Mutating a nanobody against an addiction module antidote protein

The starting design is a 121-residue nanobody that sits against a mostly helical surface of its target, an addiction module antidote protein. All structures and outcomes here are computed, and none is measured in an experiment.

Target sequence: MKRHDDAVVEMLRQDPGMALDYLRAAFDELDEQGGEAAFLMALRHVVEAQGGMAVVAERAKVSRESLYRALSPKGNPTLRTMTAVIKATGIQFHDLMHVH

Starting design: QVQLVESGGGLVQPGGSLRLSCAASGFTFDGSMMYWVRQPPGKGLEWVSGIGRSGGGTIYADSVEGRFTIIRDNDKKMVYLQMTSLKTEDTAVYYCAKGFWARPVDELDYEGQGTQVTVSS

Backbone model:
Amino acid sequence: MKRHDDAVVEMLRQDPGMALDYLRAAFDELDEQGGEAAFLMALRHVVEAQGGMAVVAERAKVSRESLYRALSPKGNPTLRTMTAVIKATGIQFHDLMHVH
Amino acid sequence: QVQLVESGGGLVQPGGSLRLSCAASGFTFDGSMMYWVRQPPGKGLEWVSGIGRSGGGTIYADSVEGRFTIIRDNDKKMVYLQMTSLKTEDTAVYYCAKGFWARPVDELDYEGQGTQVTVSS
Repeated sequence: MKRHDDAVVEMLRQDPGMALDYLRAAFDELDEQGGEAAFLMALRHVVEAQGGMAVVAERAKVSRESLYRALSPKGNPTLRTMTAVIKATGIQFHDLMHVH
Repeated sequence: QVQLVESGGGLVQPGGSLRLSCAASGFTFDGSMMYWVRQPPGKGLEWVSGIGRSGGGTIYADSVEGRFTIIRDNDKKMVYLQMTSLKTEDTAVYYCAKGFWARPVDELDYEGQGTQVTVSS
């Protein structure tokens, strides 16, 4: 049986344009209970869709182990790590912000 | 308060079709990702299908892919599940649920009574 997470990653691979809206949805809920953990997991889904931890870690110039720890429910990445990882997925951090 | 009202269930023969509807209120509908989940007789809840905020980004469980289609209408605040080629294994109570896809599936908000689908000869 296909796991829910696998279905999300598959959708993001088939429709790369959805990555921005998906991360925006997570960003919009950042202040909700569990919102930080959910954002990290959403970014993990995007990373998995774009070649996985090893590929994105290389682009972001972080170790694969650091990326794995960062993109977990209990992760606490630095702002520098977050922006590097988001940029490595082809998304600018300011693109997550809504204007009106 | 969040309200989700499911309808459209019924008794059908194998191979038949049904369209389930879900009327949503009490939250920002076009800001939420939506699901259909189901509970077969004597079993726990299982996810069926999900749809992104704008109607893109659909996901399906293996057991229903190719047979079910999830659709949303943000103007009417409705979610639909078009079911075709129904099998006896599709017999379940179907619930509409709200939730973000990076959260655990067991944290989905489902408030309705569900709608019964029975597939039997």

Numbering is sequential along each chain, with no antibody scheme. The binder's Phe100, Trp101 and Ala102 lie against the target's helices, while its Tyr35, Trp47 and Ile59 meet the N-terminal stretch. Salt bridges join binder Arg53 to target Asp21 and Asp28, binder Arg103 to target Glu29, and binder Asp62 and Glu65 to target Lys2. Each step mutates the baseline, the best binder so far, and only improvements are carried forward.

1. Binder Tyr35 rests against target His4 and hydrogen-bonds to it. Where does Y35F land relative to the baseline? Prediction: Below it. Phenylalanine still touches His4 but lacks the hydroxyl, so the missing hydrogen bond is the likely cost.

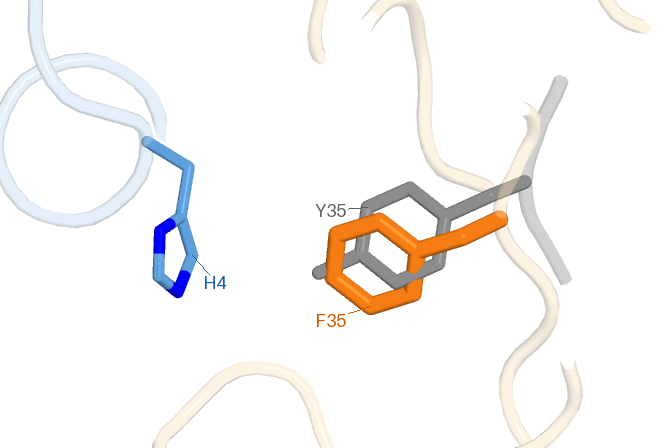
Y35F beside target His4, with the old side chain gray, the new one orange and target residues blue. Only one of the repeated predictions is pictured each time, with dashes for its possible hydrogen bonds; a bond that most other predictions lack is treated as absent in the text.

2. Binder Gly57 only grazes target Met11 and Met18. Is G57W expected to gain affinity? Prediction: No, it reduces affinity. Tryptophan reaches both methionines as well as target Asp21 and Tyr22. These added contacts do not explain the loss; the binder's loop may need glycine's flexibility.

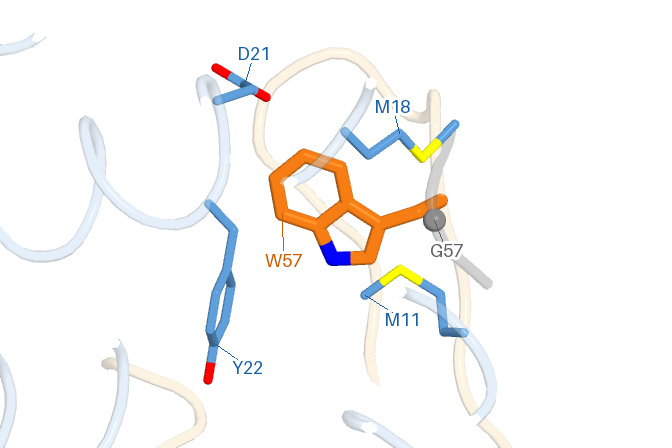
G57W with target Met11, Met18, Asp21 and Tyr22.

3. Binder Phe100 lies against target Tyr22, Ala25, Ala26 and Ala42. What does F100I do to predicted affinity? Prediction: Leaves it about the same, so Phe100 stays. Isoleucine trades target Ala42 for Glu29, which its backbone hydrogen-bonds to, and binder Arg103 gains a salt bridge to target Glu32. The gains and losses plausibly cancel.

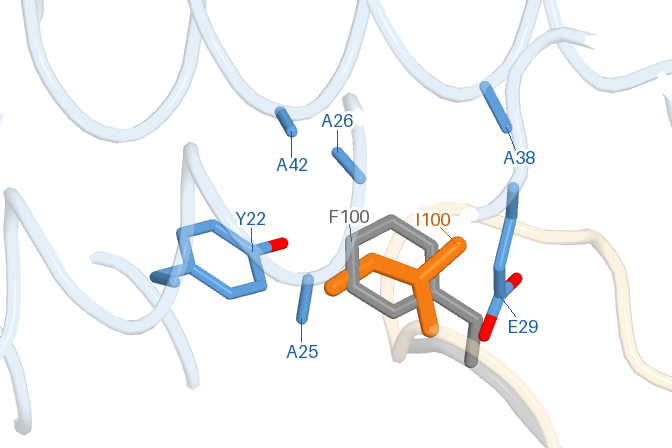
F100I with target Tyr22, Ala25, Ala26, Glu29, Ala38 and Ala42.

4. Binder Ala102 nestles against target Ala38, Met41 and Ala42. Does A102K cost anything in modelled binding? Prediction: Yes, binding weakens. Lysine keeps only Met41, and binder Trp101 leaves target Val8, Met11 and Tyr22. A long, charged side chain probably suits this nonpolar patch poorly, and a new salt bridge from binder Lys98 to target Glu32 does not compensate.

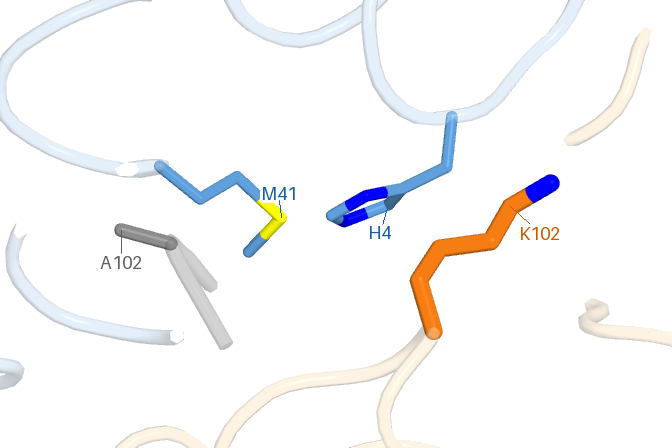
A102K with target His4 and Met41, the old binder laid onto the new pose.

5. Binder Phe100 still touches target Tyr22, Ala25, Ala26 and Ala42. True or false: F100H strengthens predicted binding. Prediction: True, binding improves, and F100H joins the baseline. Histidine gives up Ala42, keeps the other contacts and hydrogen-bonds to the backbone of target Tyr22. Its advantage may be a flat ring that can both pack and satisfy a polar group.

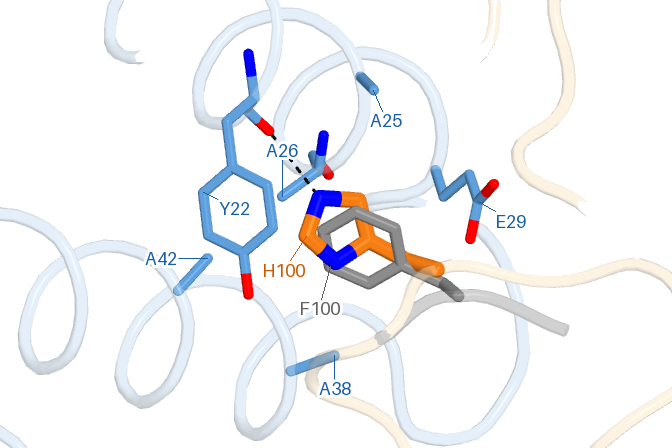
F100H with target Tyr22, Ala25, Ala26, Glu29, Ala38 and Ala42.

6. Binder Gly52 makes no lasting contact with the target. Does G52L compromise recognition in the model? Prediction: No, recognition is essentially unaffected, and Gly52 stays. Leucine reaches target Met11 and Met18, a reasonable hydrophobic match that apparently adds too little in this setting.

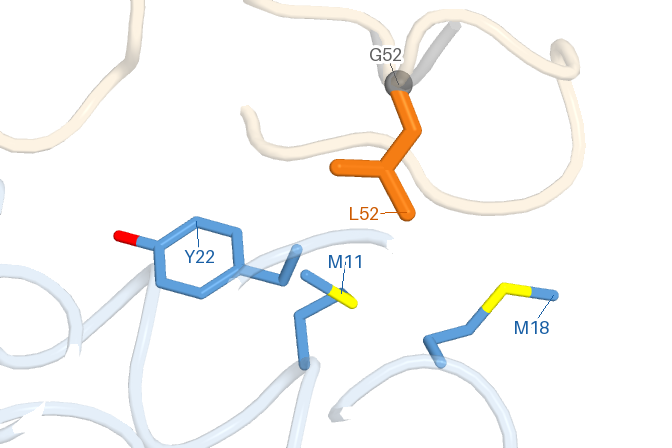
G52L with target Met11, Met18 and Tyr22.

7. Binder Ala102 sits against target Ala38, Met41 and Ala42. Where does A102L land relative to the baseline? Prediction: Far below it. Leucine keeps those partners and adds target His45, but binder Trp101 loses target Val8, and binder Met33 replaces Arg53 against target Ala25. The branched side chain may fit only by displacing other parts of the interface.

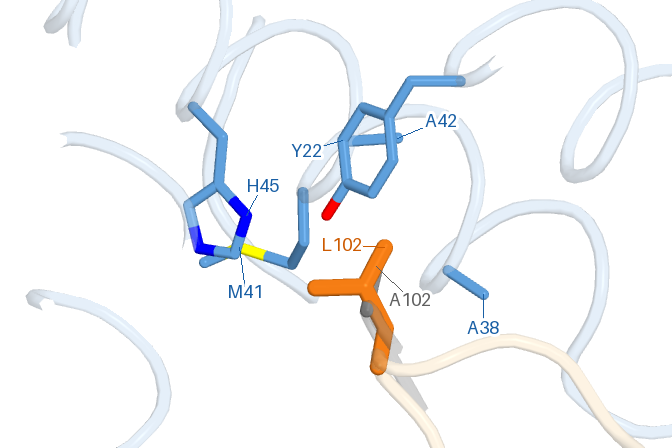
A102L with target Tyr22, Ala38, Met41, Ala42 and His45.

8. Binder Trp101 presses against target Val8, Met11 and Tyr22. Is W101F expected to gain affinity? Prediction: Yes, affinity improves, and the baseline becomes F100H+W101F. Phenylalanine touches the same residues, so the contacts alone do not explain the gain. The smaller ring may settle more easily into this hydrophobic patch.

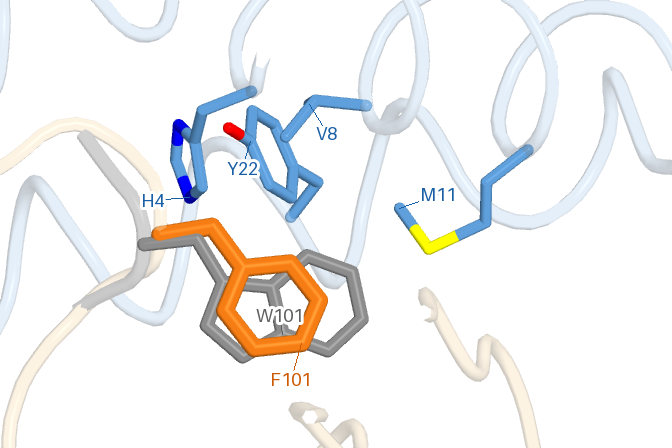
W101F with target His4, Val8, Met11 and Tyr22.

9. The methyl group of binder Ala102 remains beside target Ala38, Met41 and Ala42. What does A102P do to predicted affinity? Prediction: Lowers it sharply. The variant cannot be placed reliably on the target, so its contacts are unknown. Proline restricts the backbone and removes an amide hydrogen, either of which could disturb this loop.

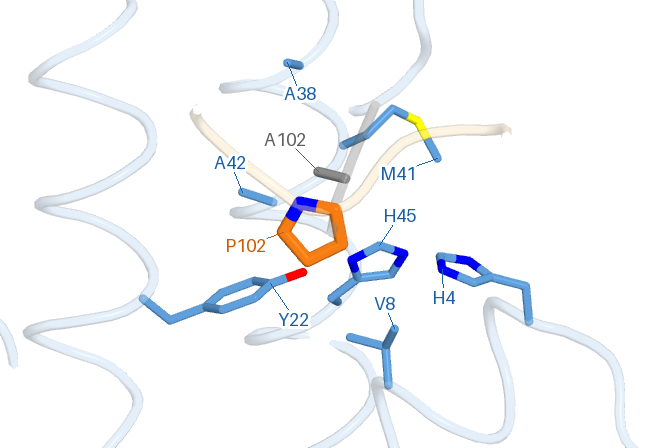
A102P laid onto the earlier design's pose, with target residues including Tyr22, Ala38, Met41 and Ala42.

10. Binder His100 contacts target Tyr22, Ala25 and Ala26, hydrogen-bonding in this baseline to the backbones of both Tyr22 and Ala26. Does H100I cost anything in modelled binding? Prediction: Yes, binding weakens. Isoleucine touches target Ala25, Ala26 and Ala38, but its side chain cannot form hydrogen bonds. That loss probably outweighs a new bond from the backbone of binder Ala102 to target Tyr22.

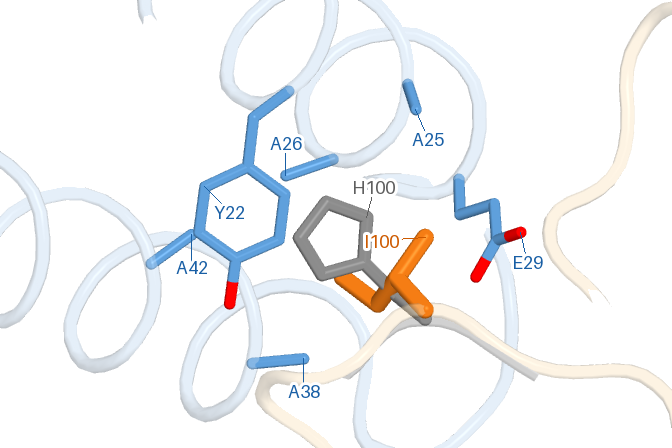
H100I with target Tyr22, Ala25, Ala26, Glu29, Ala38 and Ala42.

11. Binder Ile59 covers target Ala7, Val8 and Met11. True or false: I59F strengthens predicted binding. Prediction: False; binding is essentially unchanged, and Ile59 stays. Phenylalanine keeps those contacts and adds target His4, while binder Asp62 regains its salt bridge to target Lys2. Either hydrophobic side chain seems adequate for this surface.

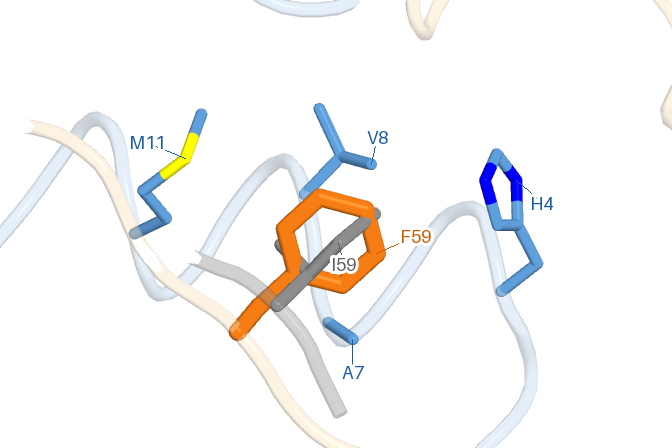
I59F with target His4, Ala7, Val8 and Met11.

12. Binder Ala102 meets target Ala38, Met41 and Ala42. Does A102V compromise recognition in the model? Prediction: Yes, severely. No dependable bound arrangement emerges, leaving no contacts to interpret. Valine is only modestly larger than alanine, but it branches right beside the backbone, where room may be scarce.

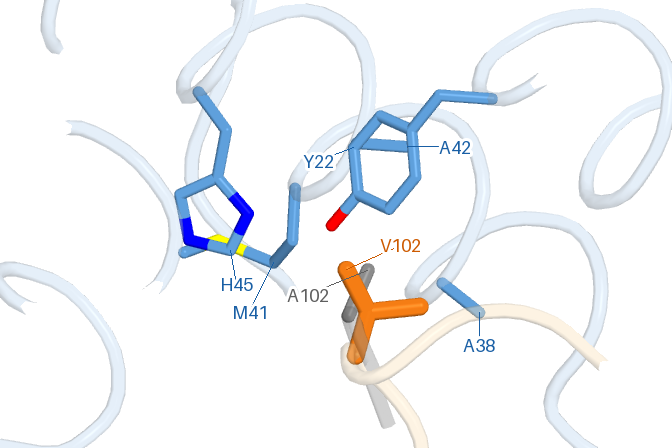
A102V with target Tyr22, Ala38, Met41, Ala42 and His45.

13. Binder Ala102 again starts against target Ala38, Met41 and Ala42. Where does A102F land relative to the baseline? Prediction: On par, so Ala102 stays. Phenylalanine keeps those partners and adds target Tyr22, Ala25 and Ala26, with a hydrogen bond from its backbone to Tyr22. Binder His100 loses target Tyr22 and Ala25 and bonds to target Glu29. The flat ring seems to find room by taking over part of the histidine's site, an even trade.

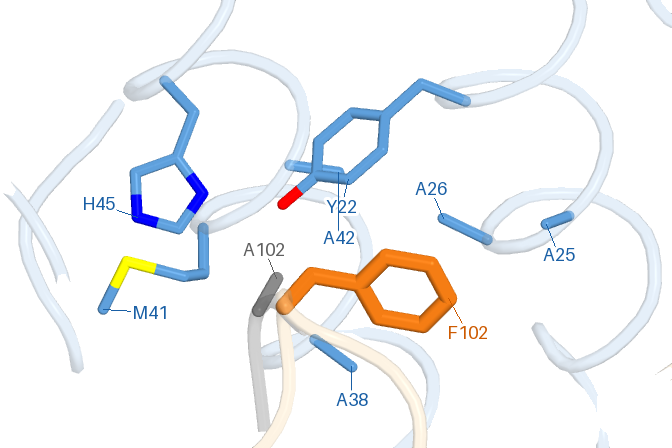
A102F with target Tyr22, Ala25, Ala26, Ala38, Met41, Ala42 and His45.

14. Binder Gly52 still has no regular partner on the target. Is G52L expected to gain affinity on the F100H+W101F baseline? Prediction: Yes, affinity improves, and G52L is carried forward. Leucine now touches target Tyr22 as well as Met11 and Met18, and binder Val105 regains target His4. Only W101F separates this from the neutral result in step 6, so the smaller ring may let leucine fit better against the patch they share.

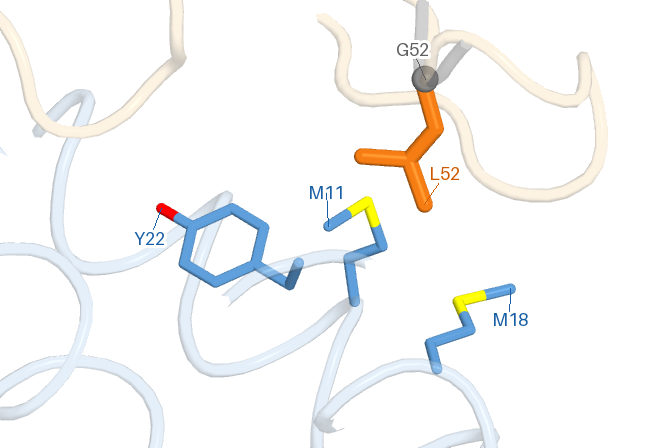
G52L with target Met11, Met18 and Tyr22.

15. Binder Ala102 now touches target Met41 and Ala42. What does A102I do to predicted affinity? Prediction: Lowers it greatly. Isoleucine contacts target Ala38, Met41 and His45, while the binder's Leu52, Arg103 and Val105 lose the target's Tyr22, Ala38 and His4, respectively. As with valine, branching near the backbone may push the loop out of place.

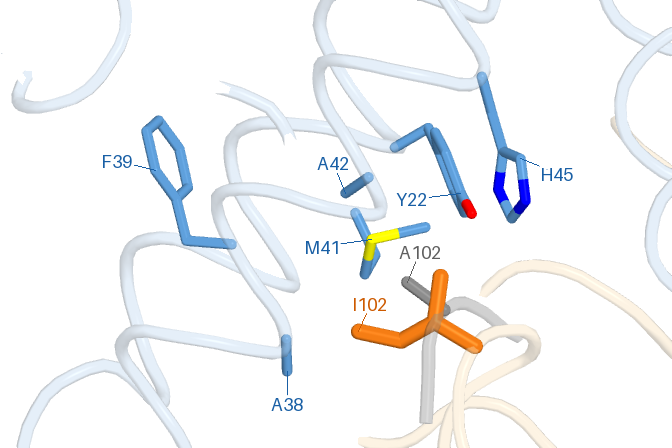
A102I with target Tyr22, Ala38, Phe39, Met41, Ala42 and His45.

16. Binder Ala102 remains against target Met41 and Ala42. Does A102W cost anything in modelled binding? Prediction: Yes, a great deal. Tryptophan lies instead against Glu32 and Gly34 in a target loop, and binder His100 loses its hydrogen bonds to the target backbone. The double ring is probably too large for the space phenylalanine finds, forcing the binder to shift.

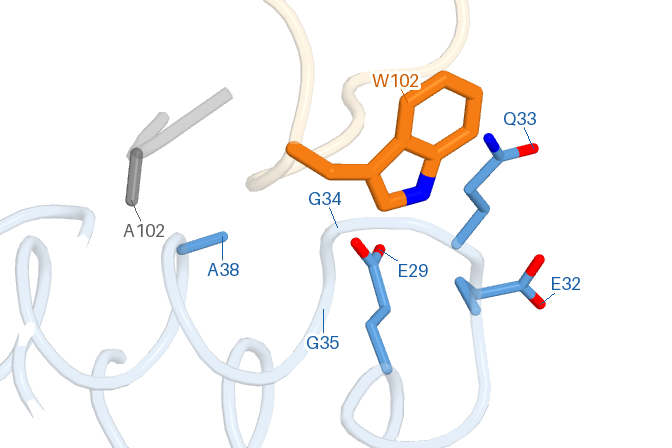
A102W with target Glu29, Glu32, Gln33, Gly34, Gly35 and Ala38, the old binder laid onto the new pose.

17. Binder Leu52 leans on target Met11, Met18 and Tyr22. True or false: L52K strengthens predicted binding. Prediction: False; binding gets weaker. Lysine keeps the methionines and forms a salt bridge with target Asp21, but loses Tyr22, and binder His100 loses its bond to target Ala26. The ion pair apparently cannot repay those losses and the cost of a charge beside nonpolar groups.

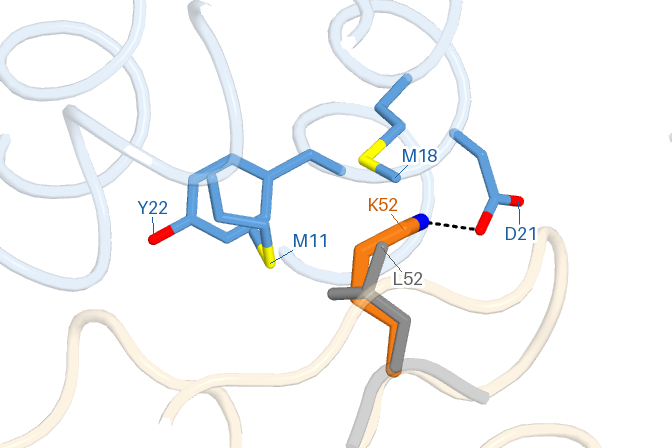
L52K with target Met11, Met18, Asp21 and Tyr22.

18. Binder Leu52 again spans target Met11, Met18 and Tyr22. Does L52Y compromise recognition in the model? Prediction: No, recognition is about the same, and Leu52 stays. Tyrosine preserves that packing and hydrogen-bonds to target Asp21 and the backbone of Tyr22. Binder Arg53 loses its salt bridge to target Asp28, which may offset the new bonds.

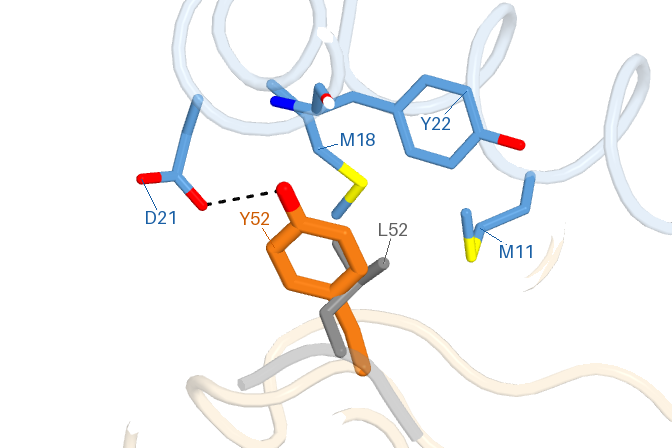
L52Y with target Met11, Met18, Asp21 and Tyr22.

19. Binder His100 lies along target Tyr22, Ala25 and Ala26, bonded to the backbones of Tyr22 and Ala26. Where does H100F land relative to the baseline? Prediction: Below it. Phenylalanine touches target Ala25, Ala26 and Ala38 but makes neither hydrogen bond. Together with steps 5 and 10, this suggests that histidine's polar ring is what sets it apart.

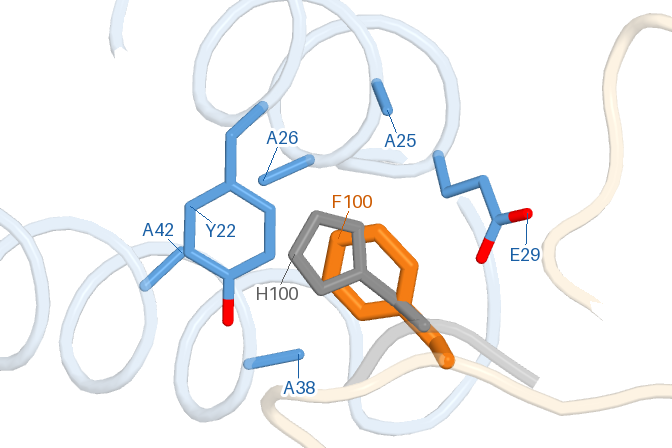
H100F with target Tyr22, Ala25, Ala26, Glu29, Ala38 and Ala42.

The best design is G52L+F100H+W101F. It is predicted to bind far better than the starting design, and its interface is modelled with confidence.

Final design: QVQLVESGGGLVQPGGSLRLSCAASGFTFDGSMMYWVRQPPGKGLEWVSGILRSGGGTIYADSVEGRFTIIRDNDKKMVYLQMTSLKTEDTAVYYCAKGHFARPVDELDYEGQGTQVTVSS

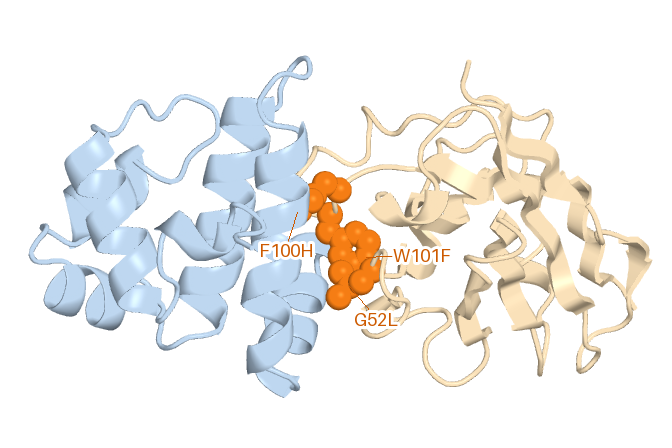
The whole final complex, with the target pale blue, the binder pale orange and the side chains changed by G52L+F100H+W101F as orange spheres.

The predictions favor a binder that covers the target's hydrophobic patch of Val8, Met11, Met18 and Tyr22 with well-matched side chains. That means phenylalanine over tryptophan at binder position 101 and, with it in place, leucine or tyrosine at 52. Isoleucine and phenylalanine serve about equally at 59. They also favor rings that hydrogen-bond as they pack: binder His100 against the target backbone at Tyr22 and Ala26, and binder Tyr35 against target His4. The final model retains salt bridges from the binder's Arg53, Glu65 and Arg103, though no step tests them directly.

At binder position 102, facing target Met41 and Ala42, the predictions favor keeping alanine. Of the replacements tried, only phenylalanine matches it; lysine does worse, and valine, isoleucine, leucine, proline and tryptophan do far worse. Elsewhere on the binder they advise against lysine at 52, tryptophan in place of Gly57, and nonpolar replacements at 35 and 100. Touching more of the target is not enough to improve predicted binding, particularly when the new side chain disturbs contacts already in place.